Designing a nanobody against an AraC/XylS-type helix-turn-helix protein

This site poses a mixed chemical problem. It combines glutamates, which are costly to bury without polar partners, with aromatic and aliphatic side chains on helices and with loops whose backbone offers hydrogen bonds. It belongs to an HTH araC/xylS-type domain-containing protein from Reticulibacter mediterranei. All structures and binding effects here were computed, and none was measured.

Target sequence: MEVLRRPLEARAGWEHPTIKRAKEYLREHYAEEVPLQELADAVNMSPFHLARLFRQMVGLPPHAYQTQLRLASAKTLLAQGYSVGYVAHETGFFDQSHFTQQFRRHFLLTPGSYRKTASCS

Starting nanobody: QVQLVESGGGLVQAGGSLRLSCAASGIDISSFRMAWYRQDPGKQRALVARISKYGRTAYDDSVKGRFTISRDNAKNTVHLQMNSLKPEDTAVYYCNAFNLKTLEIYWGQGTQVTVSS

The predicted pose of the binder on its target:
């Protein structure tokens, strides 16, 4: 199936206004716990409808999208040479073990390996 | 020329209080998440307390109920009110600023807190 995951956004560059606001809220708060109810309140929508619409439009649930924001920032900080423990903490992961698991799942190498390779000069 | 300057550290008896202050220049802290870290000899810096640019706070479990982080964006300062101090709170305390959007990070020089039994 062509354009299976985000048909409207992929074809027209259009983004549902509520989803745009939800993404902006997550971008401003990604290092903090953001319960689904809090996100829903911020965009004036029920939690059930927001979770469904967000997954439909973005291709993942809001909490998974927040994890991607955390991982993107973490990757940049690791490349600057910050320690794995510091980066996990500053980007909002529960602990370094969970951070390592999520980072490896997403980038296919550990944060320590990435830090060593990316900051080598 | 970004500077974070800590003050308010010193020697205090167990059970006492201190108020740490961090004065920022060269940045507008209203755009930054602010935090206090501590460093023990031979260890990496550990988060003590943080406050988002929107005022949301988080604390290490060891200081919950005893320490309070606050910010005054108009004065470009952040504070750590430290109550019911214990000898194990003895450390160098660092002010930290982090912009979640630009990923800019700044550190202060640190202020010593010593709690005598």
């Amino acid at each position: 199936m062509e354009v299976l995951r985000r048909p409207l956004e992929a074809r027209a560059g259009w983004e549902h206004p509520t989803i745009k606001r939800a993404k902006e809220y997550l971008r401003e708060h990604y290092a903090e716990e953001v319960p689904l109810q809090e996100l829903a309140d911020a965009v004036n929508m029920s939690p059930f409808h927001l979770a469904r619409l967000f997954r439909q439009m973005v291709g993942l649930p809001p909490h998974a999208y927040q994890t991607q924001l955390r991982l993107a920032s973490a990757k940049t900080l690791l490349a600057q040479g910050y320690s794995v423990g510091y980066v996990a903490h500053e980007t909002g992961f529960f602990d370094q073990s969970h951070f390592t698991q999520q980072f490896r799942r997403h980038f296919l190498l550990t944060p320590g390996s990435y830090r060593k390779t990316a900051s080598c000069s | 020329q970004v500077q974070l300057v800590e003050s308010g550290g010193g020697l205090v008896q167990a059970g006492g209080s201190l108020r740490l202050s961090c004065a920022a220049s060269g940045i507008d802290i209203s755009s930054f998440r602010m935090a206090w870290y501590r460093q023990d000899p031979g260890k990496q810096r550990a988060l003590v307390a943080r406050i988002s640019k929107y005022g949301r706070t988080a604390y290490d479990d060891s200081v919950k109920g005893r320490f309070t982080i606050s910010r005054d964006n108009a004065k470009n300062t952040v504070h750590l009110q430290m109550n019911s101090l214990k000898p194990e709170d003895t450390a160098v305390y660092y002010c930290n600023a982090f912009n979640l959007k630009t990923l800019e990070i700044y550190w202060g020089q640190g202020t010593q807190v010593t709690v005598s039994s």

Numbering runs sequentially along each chain and follows no antibody scheme. Substitutions are always in the binder, and each variant was built on the running best, initially the starting design.

R50L replaced a CDR2 arginine that hydrogen-bonded to the backbone of target A31 and H89. The predicted effect was strongly affinity-reducing. No reliable binding mode emerged, plausibly because a leucine side chain cannot donate those bonds.

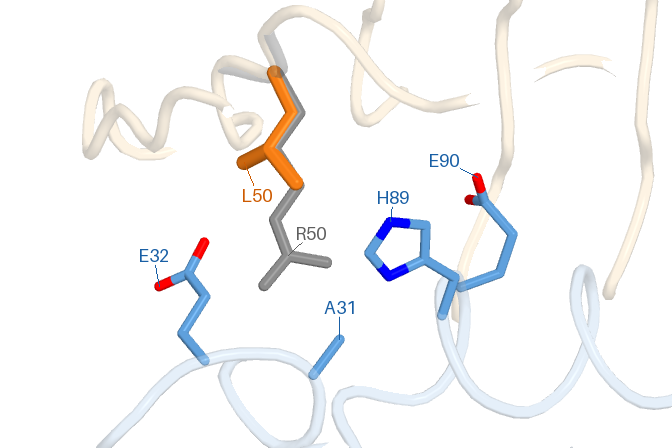
R50L overlaid on the earlier pose near target A31, E32, H89 and E90, with the old side chain gray, the new one orange and target residues blue. These views use one predicted model apiece and draw its polar contacts as dashes; the text goes by what most predictions agree on, which may be fewer bonds.

S52K/N96F changed a CDR2 serine that lay against and hydrogen-bonded to target E32, and a CDR3 asparagine that grazed target Y86 and E90. It left the modelled hold on the target far looser. The complex could not be placed with confidence. Either larger side chain may have caused crowding.

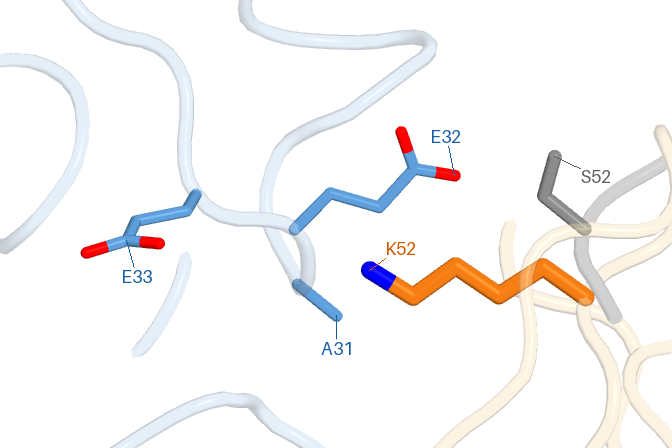
S52K with target A31, E32 and E33.

A58K altered a CDR2 alanine with no consistent target contact. Its predicted binding was stronger than that of the running best, and it was carried forward. The lysine made no consistent contact either. Binder R33 gained a bond to the backbone of target E90, and binder L103 took over from F98 against target L77. Added positive charge may suit this acidic site, but the contacts do not explain the gain.

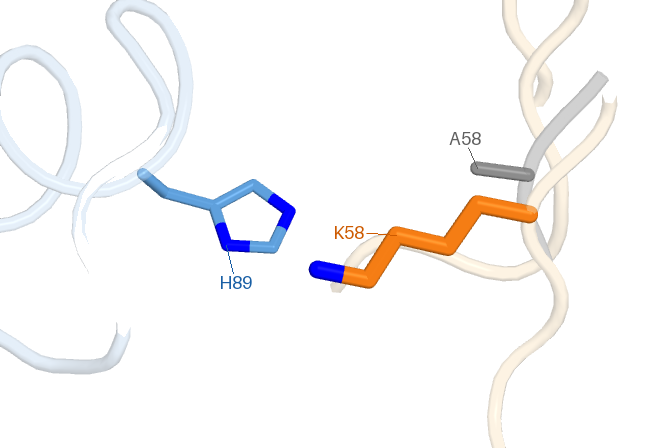
A58K with target H89.

L100F replaced a CDR3 leucine that rested on target Y30 and A31 and bonded to Y30 through its own backbone. The computed effect was a large loss of affinity. No dependable pose was found, suggesting that the rigid ring was too bulky here.

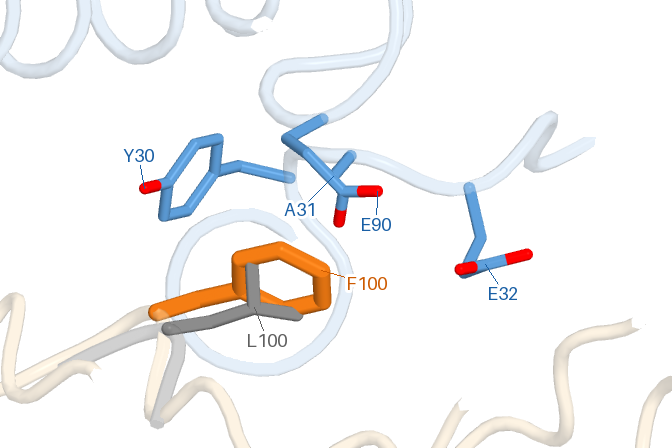
L100F with target Y30, A31, E32 and E90.

L103M changed the CDR3 leucine lying along target S73, T76 and L77. It left the predicted hold looser. Methionine touched the same residues, while binder R33 lost its bond to the target E90 backbone and other contacts formed. Greater flexibility may have carried a cost, though the contacts give no clear cause.

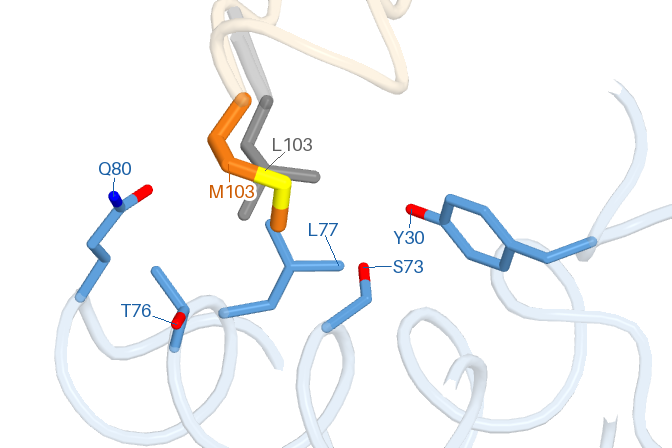
L103M with target S73, T76 and L77.

R56S/I105V replaced a CDR2 arginine that lay against target E32, bonded to the E33 backbone and formed a salt bridge with E38, along with a CDR3 isoleucine on target Y82 and Y86. Modelled binding was much weaker than that of the running best. Valine kept both tyrosines, but serine only brushed E32. Losing the arginine is the likelier cause, although it was not isolated here.

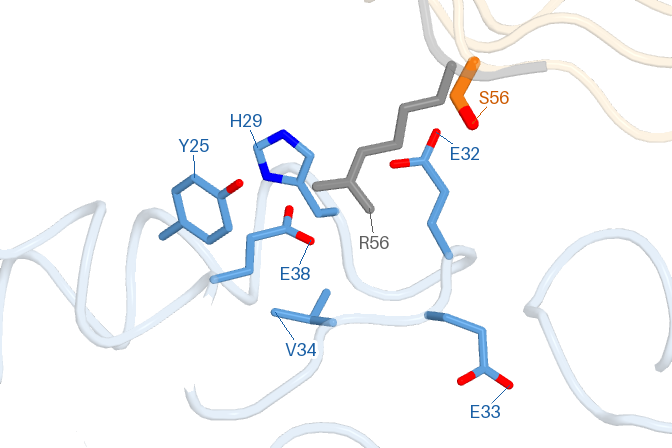
R56S with target E32, E33 and E38.

R33I/R56V removed that same arginine and the CDR1 arginine that held target E90 through a salt bridge and a backbone bond. The prediction was sharply affinity-reducing. No credible complex resulted, probably because the glutamates were offered hydrocarbon in place of polar partners.

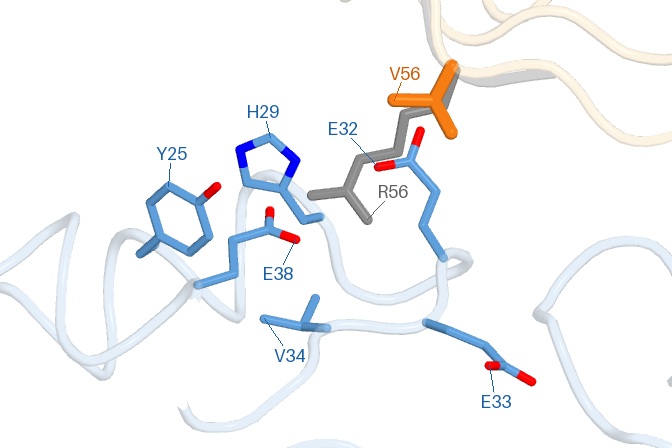
R56V overlaid on the earlier pose near target E32, E33 and E38.

K53Y/L100M changed the CDR2 lysine salt-bridged to target E28 and the leucine on target Y30 and A31. It left the computed hold much looser. Methionine kept the leucine's contacts and added target H29. Tyrosine bonded only to the E28 backbone, and binder Y54 also lost its bond to E28. Poorer pairing with that carboxylate may be responsible, but methionine cannot be cleared.

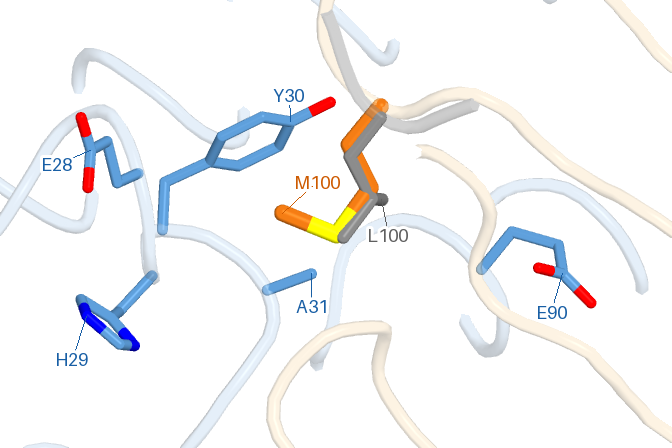
L100M with target H29, Y30 and A31.

R56Y changed only the arginine spanning target E32, E33 and E38. Predicted binding fell far below that of the running best. Tyrosine still lay against E32 and hydrogen-bonded to E38, but the salt bridge and the E33 backbone bond were gone. A neutral donor apparently could not stand in for the charged guanidinium.

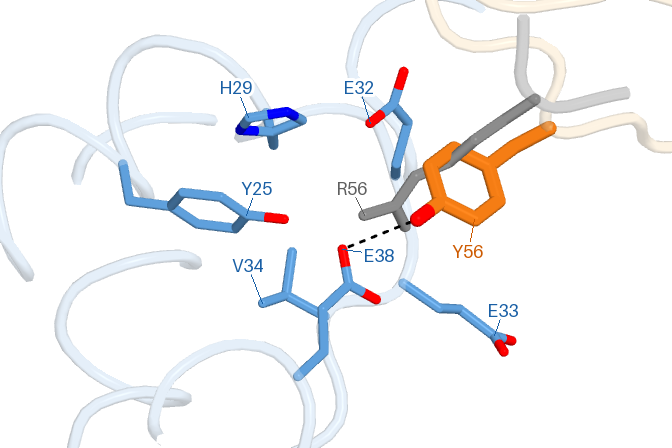
R56Y with target E32, E33 and E38.

L103H replaced the leucine on target S73, T76 and L77. It was predicted to be roughly affinity-neutral, so leucine stayed. Histidine kept those contacts and added a hydrogen bond to S73, which perhaps only repaid the cost of taking a polar ring out of water.

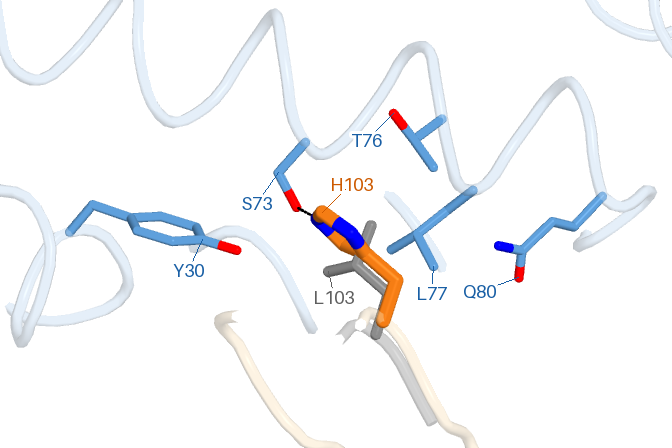
L103H with target S73, T76 and L77.

R33Q/L100P changed the arginine paired with target E90 and the leucine on target Y30 and A31. It left the predicted hold far tighter, and both substitutions were carried forward. Glutamine hydrogen-bonded to E90, including its backbone, without a salt bridge. Proline kept the packing and backbone bond to Y30. Binder K58 now reached the backbone of target F94, while binder R50 let go of target A31. Proline may have stiffened CDR3 in a useful shape, and glutamine may have fitted better beside E90, but neither can be credited alone.

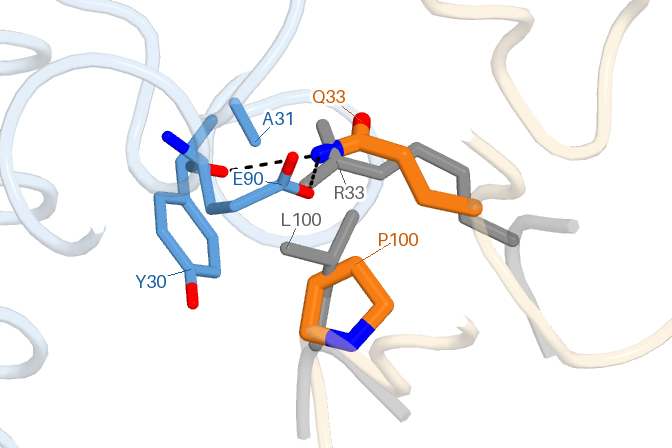
R33Q/L100P with target Y30, A31 and E90.

Q33N/F98N shortened the glutamine bonded to target E90 and replaced the CDR3 phenylalanine against target L77 and E90. Computed binding was weaker than that of the running best. Binder N33 scarcely reached E90, and N98 bonded to it but lost L77. Binder R50 traded the backbone of target H89 for a salt bridge with E90. Shorter reach, lost hydrophobic contact or both could account for the decline.

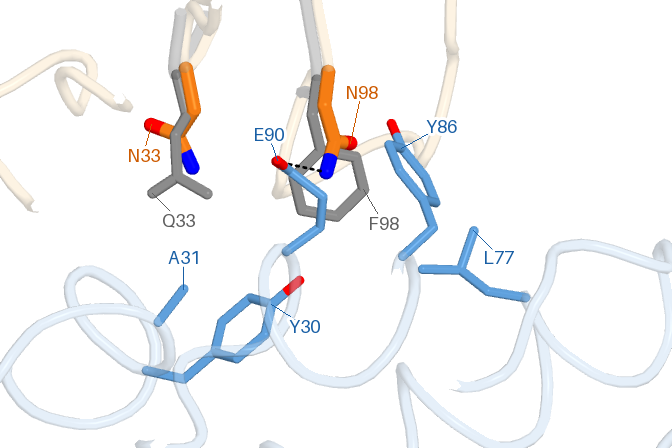
Q33N/F98N with target L77 and E90.

A35V enlarged a CDR1 alanine at the fringe of target E90. The predicted effect was affinity-reducing. Valine made no better contact, and binder L103 lost target L77. The branched side chain may have nudged its neighbors.

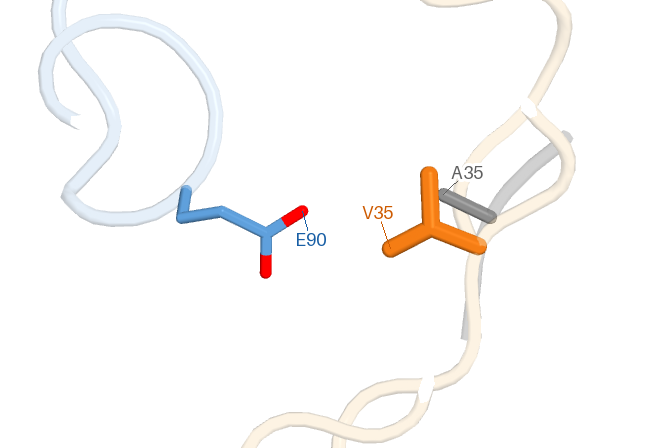
A35V with target E90.

K58W/P100V replaced the lysine, by then bonded to the backbone of target F93 and F94, and the proline on target Y30. It left the modelled hold far looser. No trustworthy pose remained. Loss of the lysine's bonds, tryptophan's bulk or a freer CDR3 could each have contributed.

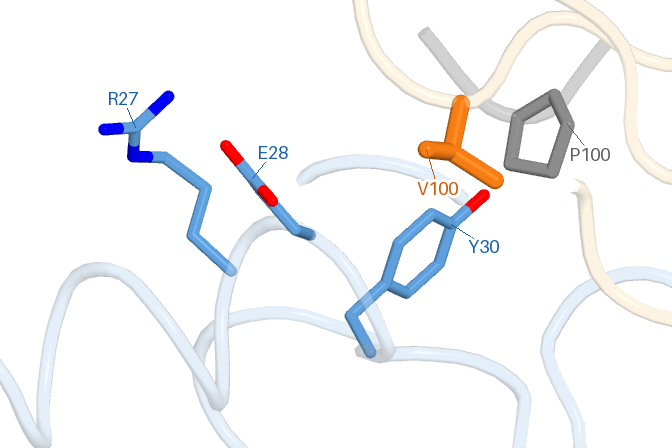
P100V with target R27, E28 and Y30.

F98I changed only the phenylalanine against target L77 and E90. Its predicted binding was weaker than that of the running best. Isoleucine kept E90 but missed L77, as asparagine had, suggesting that this position needs the ring's reach as well as hydrophobicity.

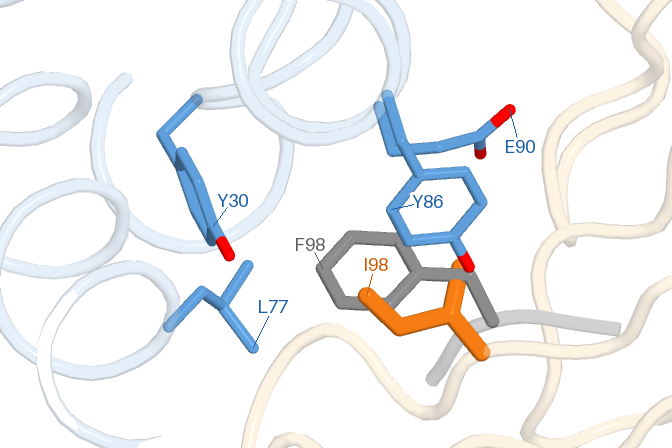
F98I with target L77, Y86 and E90.

A97F enlarged a CDR3 alanine that only skimmed target Y86. The computed effect was severely affinity-reducing. No convincing complex formed, possibly because the ring disturbed the nanobody's own packing at the base of the loop.

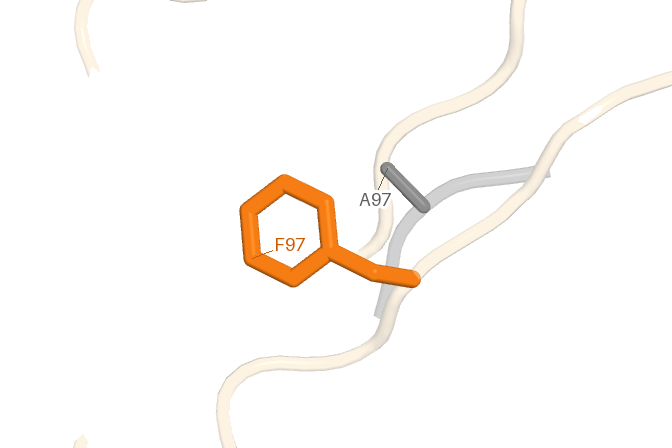
A97F, with no target residue near enough to be drawn.

Y54R replaced a CDR2 tyrosine that bonded to target E28 and lay against E28 and H29. It left the predicted hold about as it was, so tyrosine stayed. Arginine kept H29, bonded to target Y25 and formed salt bridges with target E32 and E38. However, it gave up E28, and binder R56 lost its salt bridge with E32, so the gains and losses may have cancelled.

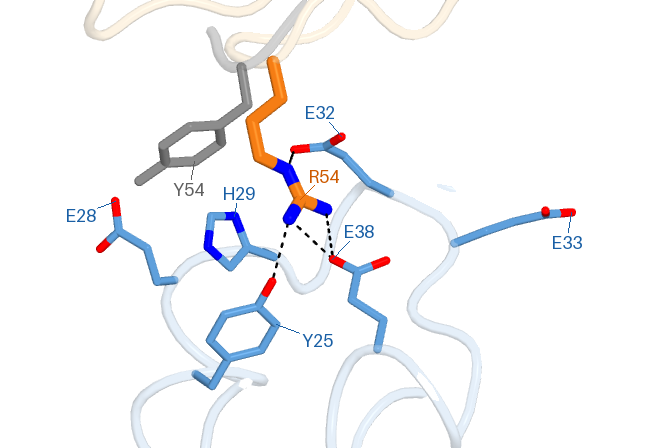
Y54R with target Y25, E28, H29, E32 and E38.

The best design overall was R33Q/A58K/L100P, with a confidently modelled interface and much stronger predicted binding than the start.

Final sequence: QVQLVESGGGLVQAGGSLRLSCAASGIDISSFQMAWYRQDPGKQRALVARISKYGRTKYDDSVKGRFTISRDNAKNTVHLQMNSLKPEDTAVYYCNAFNPKTLEIYWGQGTQVTVSS

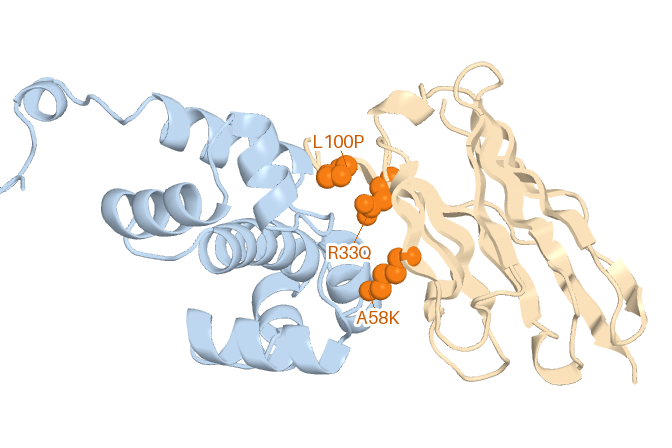
The final complex, with the target pale blue, the binder pale orange and the substituted side chains as orange spheres.

For this target, the predictions favor a positively charged CDR2. Binder R56 facing target E32, E33 and E38, and binder R50 at the target H89 backbone, had the clearest support, since replacing either alone was very costly. They also favor lysine at 58, near the backbone of target F93 and F94. Lysine at 53 for target E28 and a small serine at 52 were supported only by paired changes, while 54 accepted tyrosine or arginine.

Target E90 did not require a salt bridge: glutamine at binder position 33 served well in combination with proline at 100 against target Y30. On the helices, the predictions favor phenylalanine at 98 and leucine or histidine at 103 around target L77, with binder Y37, I105 and W107 covering target Y86. They argue against uncharged replacements at 50 and 56, added bulk at 35 and 97, phenylalanine at 100 and methionine at 103. An extra hydrogen bond or salt bridge was not in itself enough to improve predicted binding.